# Redesigning a nanobody against a colicin E3-like ribonuclease domain

The target is a bacterial colicin E3-like ribonuclease domain-containing protein.

Target sequence: MDPYKGSVRTNGRSGKSARFYEWDHTHNDIEVYGPGPAYRHLGSMDPRDGDMYKGPVKGRNLQGKLR

Starting nanobody, numbered sequentially along the chain: QVQLQESGGGLVQAGGSLRLSCATSTHTSGLSVMAWFRQAPGKEREFVAVLVRVIDMTDYANSVKNRFTISRDNAKNTVYLQMNSLKPEDTAVYYCAAAGLSKYKGGRLEFDNWGQGTQVTVSS

All structures and binding effects described here come from computation rather than measurement.

## L109I

Leu109, in the nanobody's CDR3, lies against target Asn28 and Arg48, and its backbone hydrogen-bonds to Asn28. With isoleucine here, the variant scores about level with the parent sequence, so leucine stays.

Ile109 keeps those contacts, reaches target Asp46 and Pro47, and adds a main-chain hydrogen bond to target His27. The additions bring no clear benefit, which suggests that either aliphatic side chain fills the site adequately.

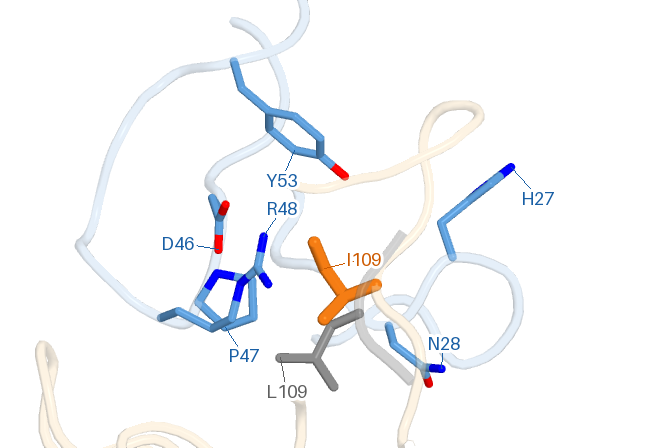
L109I is shown with the old side chain in gray, the new one in orange, and target residues including His27, Asn28, Pro47 and Arg48 in blue. Each close-up shows one of several predicted models, with close polar atoms joined by dashes; the text counts only contacts that most of the models share.

## S32A and L101S

Ser32 in CDR1 rests on target Arg48 and hydrogen-bonds to its backbone, while Leu101 in CDR3 has no lasting contact with the target. The pair of substitutions is predicted to bind better, and both join the parent sequence.

Ala32 loses the hydrogen bond but stays against Arg48, which Ser101 only grazes. Elsewhere, nanobody Lys103 gains contact with target Asp49 and a salt bridge to target Asp51. The gain may come from CDR3 presenting its lysine more favorably to this acidic loop, although neither substitution can be credited alone.

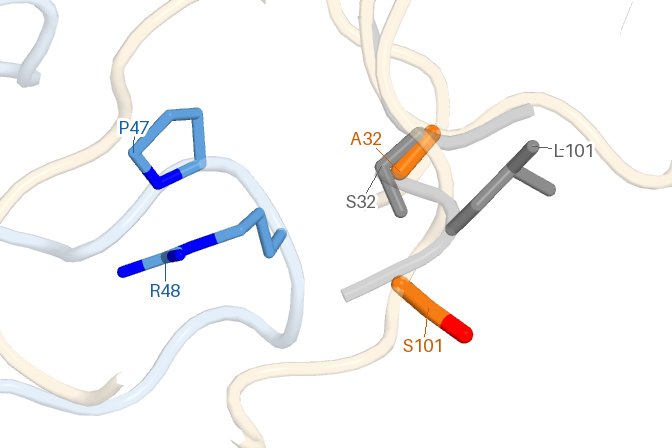
S32A and L101S are shown with target Pro47 and Arg48.

## G107S and L109E

In CDR3, the backbone of Gly107 hydrogen-bonds to target Arg48, and Leu109 now sits against target Asn28, Pro47 and Arg48. This variant scores below the parent sequence and is dropped.

Ser107 makes no stable contact. Glu109 keeps the backbone bond to Asn28 but leaves Pro47 and Arg48 for target His27, and nanobody Lys103 loses its salt bridge to target Asp46. A carboxylate is plausibly a poor replacement for leucine beside an acidic loop, but losing the glycine could matter as much.

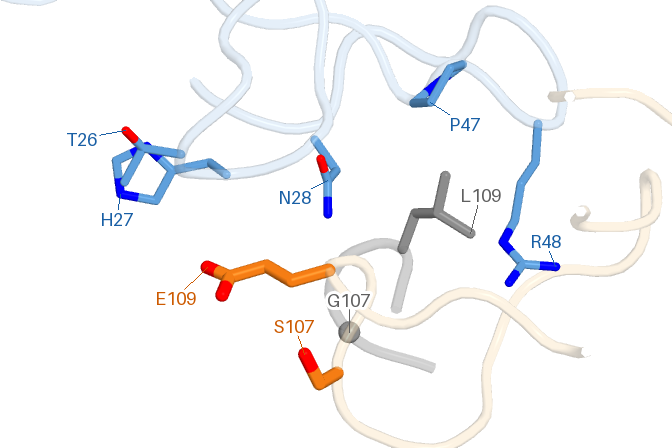
G107S and L109E are shown with target Thr26, His27, Asn28, Pro47 and Arg48.

## V54L, D59L, G106L and E110L

In CDR2, Val54 contacts target Asp49 and Gly50, while Asp59 lies on target Trp23 and hydrogen-bonds to its backbone. In CDR3, Gly106 brushes target Arg48, and Glu110 brushes target Asn28. With leucine at all four positions, the nanobody is predicted to bind far worse, and the parent sequence stands.

The variant cannot be placed reliably on the target, so there are no new contacts to interpret and no way to tell which substitution does the damage.

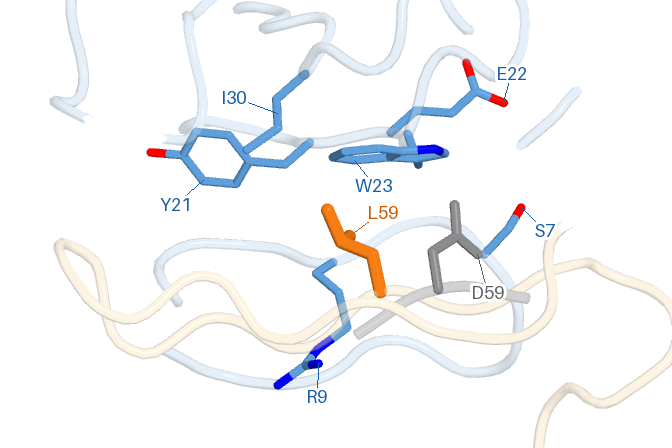
D59L is shown with target residues including Arg9, Tyr21, Glu22 and Trp23.

## M34L, M57L, Y104P and K105W

Of these nanobody residues, only Met57 in CDR2 steadily engages the target, lying across its Tyr21, Glu22, Trp23 and Ile30. Met34 is in CDR1, and Tyr104 and Lys105 are in CDR3. The variant scores above the parent sequence, and all four substitutions are carried forward.

Leu57 contacts target Arg9 and Tyr21, while the other three still make no steady contact. Nanobody Val33 picks up target Arg48, nanobody Arg108 picks up target Tyr53, and nanobody Asp59 loses its hydrogen bond to Trp23. Loop shape may contribute, since proline restricts the backbone, but the contacts do not identify a cause.

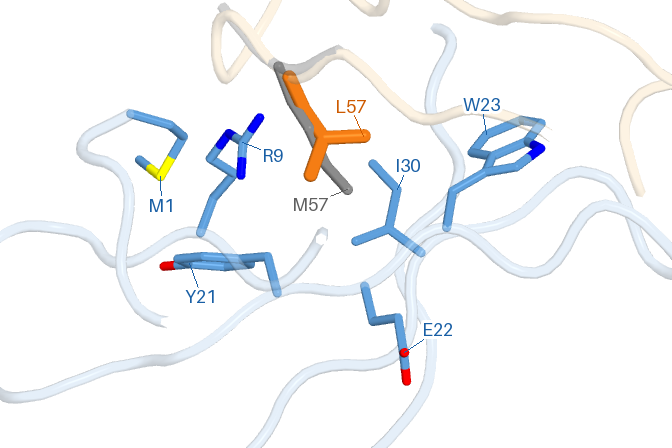
M57L is shown with target Met1, Arg9, Tyr21, Glu22, Trp23 and Ile30.

## S101Y

Ser101 in CDR3 makes only glancing contact with target Arg48. Tyrosine leaves predicted binding essentially unchanged, and serine is retained.

The ring also just skims Arg48, so this position seems able to hold a large side chain without making use of it. The hydrogen bond from nanobody Asp59 to target Trp23 returns, to no evident advantage.

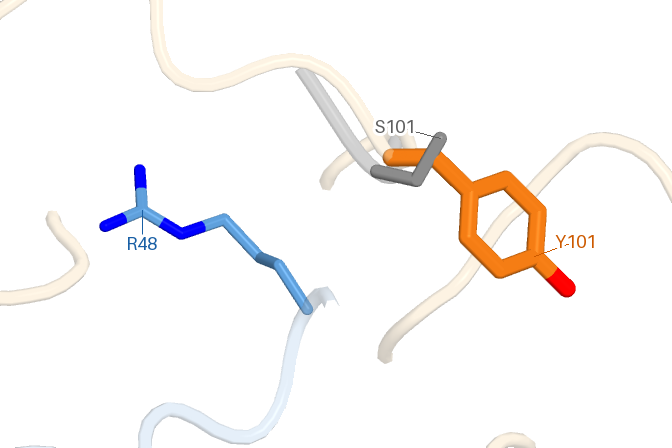
S101Y is shown with target Arg48.

## A32K and L109F

Nanobody Ala32 touches target Arg48, and nanobody Leu109 lies against target Asn28, Pro47 and Arg48. Together the substitutions score below the parent sequence, and neither is kept.

Both new side chains meet the same partners as before, but the backbone hydrogen bonds from nanobody positions 109 and 107, to Asn28 and Arg48 respectively, are gone. The bulkier ring may displace CDR3, and lysine beside an arginine may add repulsion. The variant does not separate these effects.

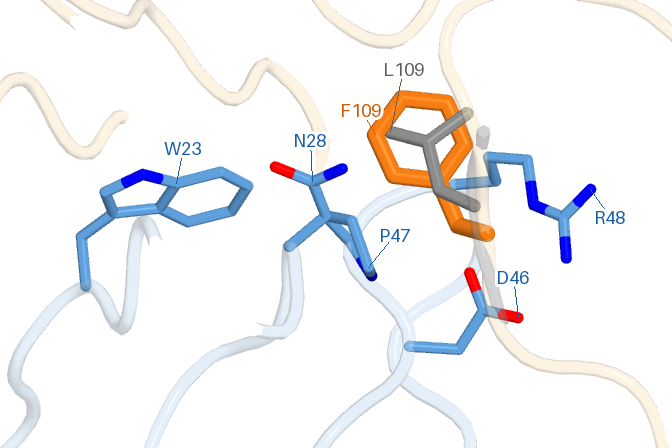
L109F is shown with target Trp23, Asn28, Asp46, Pro47 and Arg48.

## R108Q

Arg108 in CDR3 leans on target His27 and Tyr53. The glutamine variant scores on a par with the parent sequence, which keeps its arginine.

Gln108 holds both contacts and adds a hydrogen bond to target Lys54, while nanobody Leu109 slips off target Pro47. A positive charge therefore appears unnecessary at position 108.

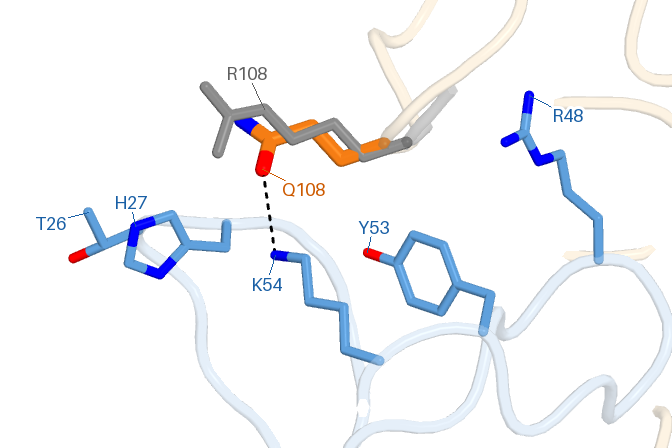
R108Q is shown with target residues including His27, Tyr53 and Lys54.

## T58I

Thr58 in CDR2 only just reaches target Arg9. Isoleucine is predicted to bind about equally well and is not adopted.

Ile58 remains just as peripheral, so its extra hydrophobic surface probably finds little to cover. Nanobody Leu57 loses contact with Arg9, and nanobody Leu109 with target Pro47, at no clear cost.

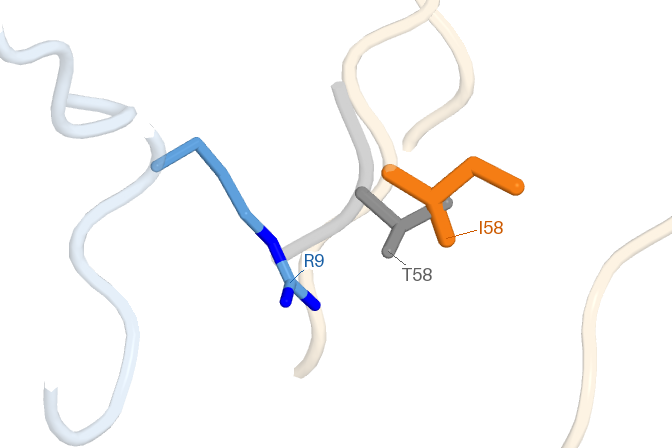
T58I is shown with target Arg9.

## S101N and G107D

Both CDR3 residues meet target Arg48, Ser101 marginally and Gly107 through a backbone hydrogen bond. The variant is predicted to bind worse and is set aside.

Asn101 stays marginal. Asp107 touches target Tyr53 instead of bonding to Arg48, while nanobody Arg108 loses Tyr53 and nanobody Val33 loses Arg48. Because position 101 tolerates tyrosine, suspicion falls on G107D. Serine and aspartate at 107 both lack the hydrogen bond, which may depend on glycine's backbone freedom, though neither is tested alone.

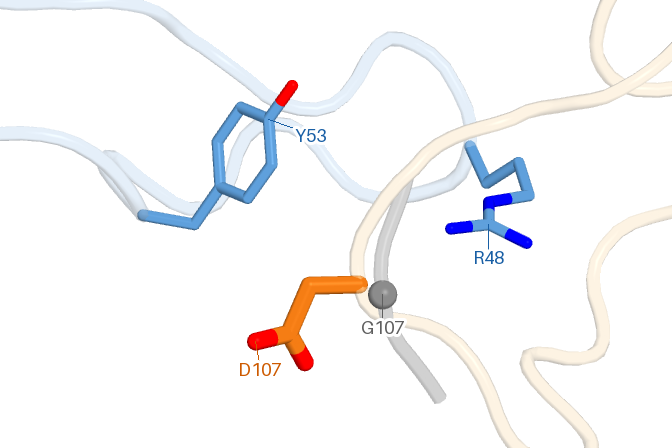
G107D is shown with target Arg48 and Tyr53.

## V33W and R108I

Val33 in CDR1 sits against target Pro47 and Arg48, and Arg108 in CDR3 against target His27 and Tyr53. This combination scores far below the parent sequence and is discarded.

Trp33 keeps valine's partners and extends to target Trp23 and Asn28. Ile108, however, gives up His27 and Tyr53 for a slight touch on Arg48, and nanobody Gly107 loses its bond to Arg48 as nanobody Ser102 gains one. The indole may crowd the surface that CDR3 uses, and isoleucine may lack the reach of arginine or glutamine.

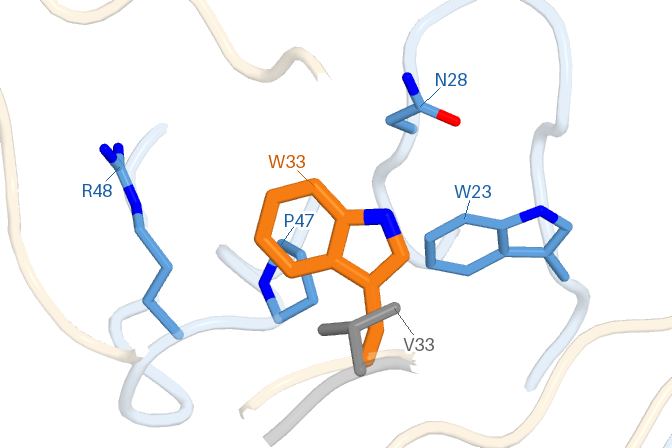
V33W is shown with target Trp23, Asn28, Pro47 and Arg48.

## S101Y and L109D

Nanobody Ser101 is at the fringe of target Arg48, while nanobody Leu109 covers target Asn28, Pro47 and Arg48. Predicted binding is far worse with these substitutions, so the parent sequence is unchanged.

Like glutamate earlier, Asp109 keeps its backbone bond to Asn28 but shifts to target His27. Around Arg48, nanobody Val33, Lys103 and Gly107 lose their contacts, while Gly100, Ser102 and Pro104 form new ones. Since S101Y alone is neutral in the same parent sequence, L109D is the likely cause, probably because it swaps nonpolar packing for a negative charge near the target's aspartates.

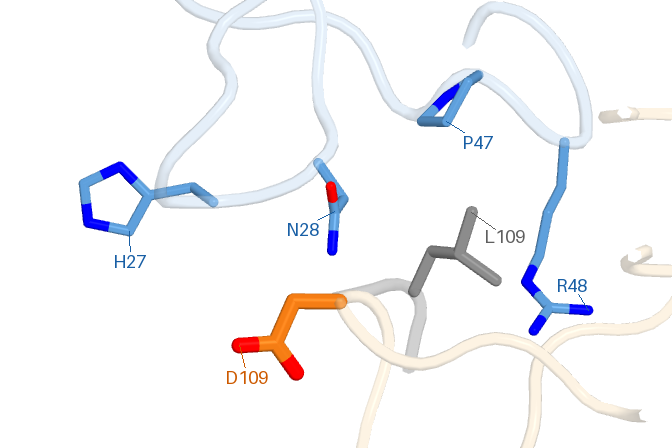
L109D is shown with target His27, Asn28, Pro47 and Arg48.

## D59G

Asp59 in CDR2 rests on target Trp23, without a hydrogen bond in the current parent sequence. The glycine variant scores above it and becomes the new parent sequence.

Gly59 has only faint contact with Trp23, and nothing is gained elsewhere, so the contacts do not explain the improvement. One possibility is that glycine avoids the cost of partly burying a carboxylate against an aromatic ring.

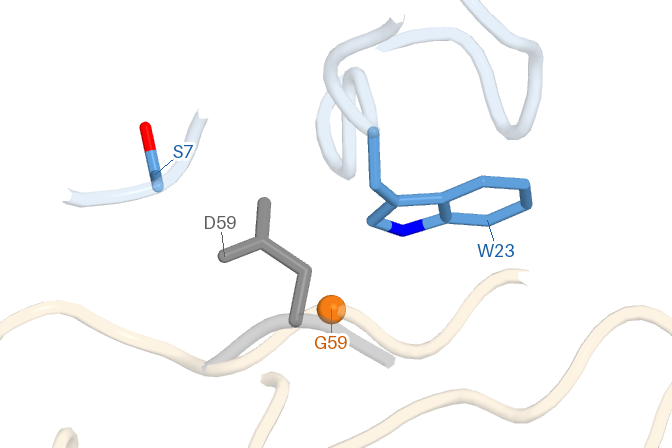
D59G is shown with target Ser7 and Trp23.

## V33I

Val33 in CDR1 nestles against target Pro47 and Arg48. Lengthened by one carbon to isoleucine, it gives a variant that is predicted to bind worse, and valine stays.

Ile33 touches the same residues, but nanobody Arg108 comes away from target Tyr53. Along with the tryptophan variant, this suggests there is little spare room at position 33.

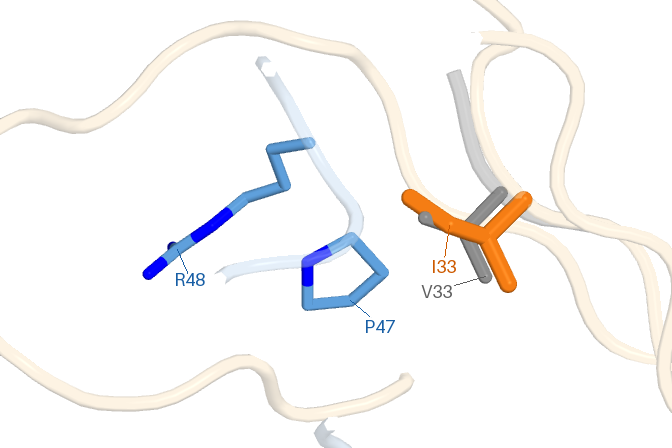
V33I is shown with target Pro47 and Arg48.

## L57I

Leu57 in CDR2 now contacts target Met1, Arg9 and Ile30. Its isomer scores below the parent sequence and is not kept.

Ile57 has the same partners, so the contacts offer no explanation. Branching next to the backbone may simply fit less comfortably here.

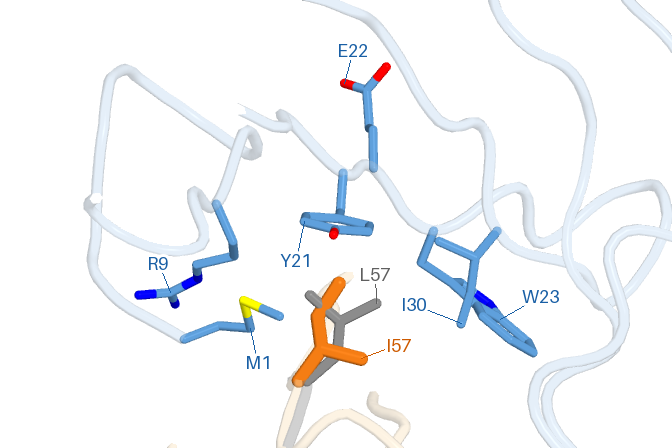
L57I is shown with target residues including Met1, Arg9, Tyr21 and Ile30.

## V54A, I55F, L57F and T58F

All four positions are in CDR2. Val54 meets target Asp49 and Gly50, Ile55 lies among target Met1, Tyr21, Ile30 and Met45, Leu57 contacts target Met1, Arg9 and Ile30, and Thr58 grazes Arg9. The variant scores far below the parent sequence and is rejected.

Ala54 withdraws from its partners and only brushes target Pro47 and Arg48. Phe55 trades Tyr21 and Ile30 for Pro47 and Gly50, Phe57 spreads onto target Tyr21, Glu22 and Trp23, and Phe58 stays peripheral. The rings may be too bulky to seat CDR2 well, though the lost valine packing could also contribute.

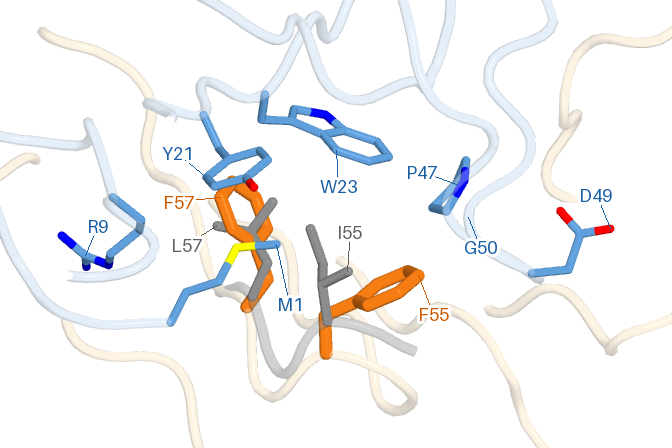
I55F and L57F are shown with target residues including Met1, Tyr21, Trp23, Pro47 and Gly50.

## The design with S32A, M34L, M57L, D59G, L101S, Y104P and K105W

The best design carries these seven substitutions. It is predicted to bind far better than the starting nanobody, and its interface is modelled with confidence.

Final sequence: QVQLQESGGGLVQAGGSLRLSCATSTHTSGLAVLAWFRQAPGKEREFVAVLVRVIDLTGYANSVKNRFTISRDNAKNTVYLQMNSLKPEDTAVYYCAAAGSSKPWGGRLEFDNWGQGTQVTVSS

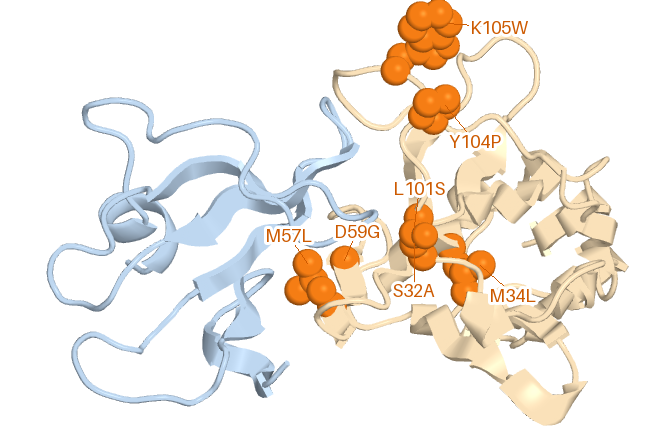
The final complex is shown with the target in pale blue, the nanobody in pale orange, and side chains that differ from the start as orange spheres.

## What this target wants from a binder

The predictions favor hydrophobic side chains over the target's Tyr21, Trp23, Ile30 and Met45. The nanobody supplies framework Phe47 and the aliphatic Val50, Val52, Ile55 and Leu57, with Val54 on the neighboring target loop and the Asp56 backbone bonded to target Met1. At nanobody position 59, glycine is preferred to aspartate.

Around target Asn28 and the loop from Asp46 to Asp51, they favor small nanobody residues, Ala32 and Val33, against target Arg48, and a positive Lys103 paired with target Asp46, Asp49 and Asp51. CDR3 does best with Gly107 bonding through its backbone to Arg48, and leucine or isoleucine at 109 joining Phe111 against Asn28. At nanobody position 108, a long polar side chain, arginine or glutamine, suits target His27 and Tyr53.

Nanobody positions 58 and 101 appear tolerant. The predictions argue against a larger residue at 33, isoleucine at 57 and an acidic residue at 109. Less certainly, because these changes come only in combinations, they also disfavor replacing Gly107, putting phenylalanine at 109 and loading CDR2 with aromatic rings.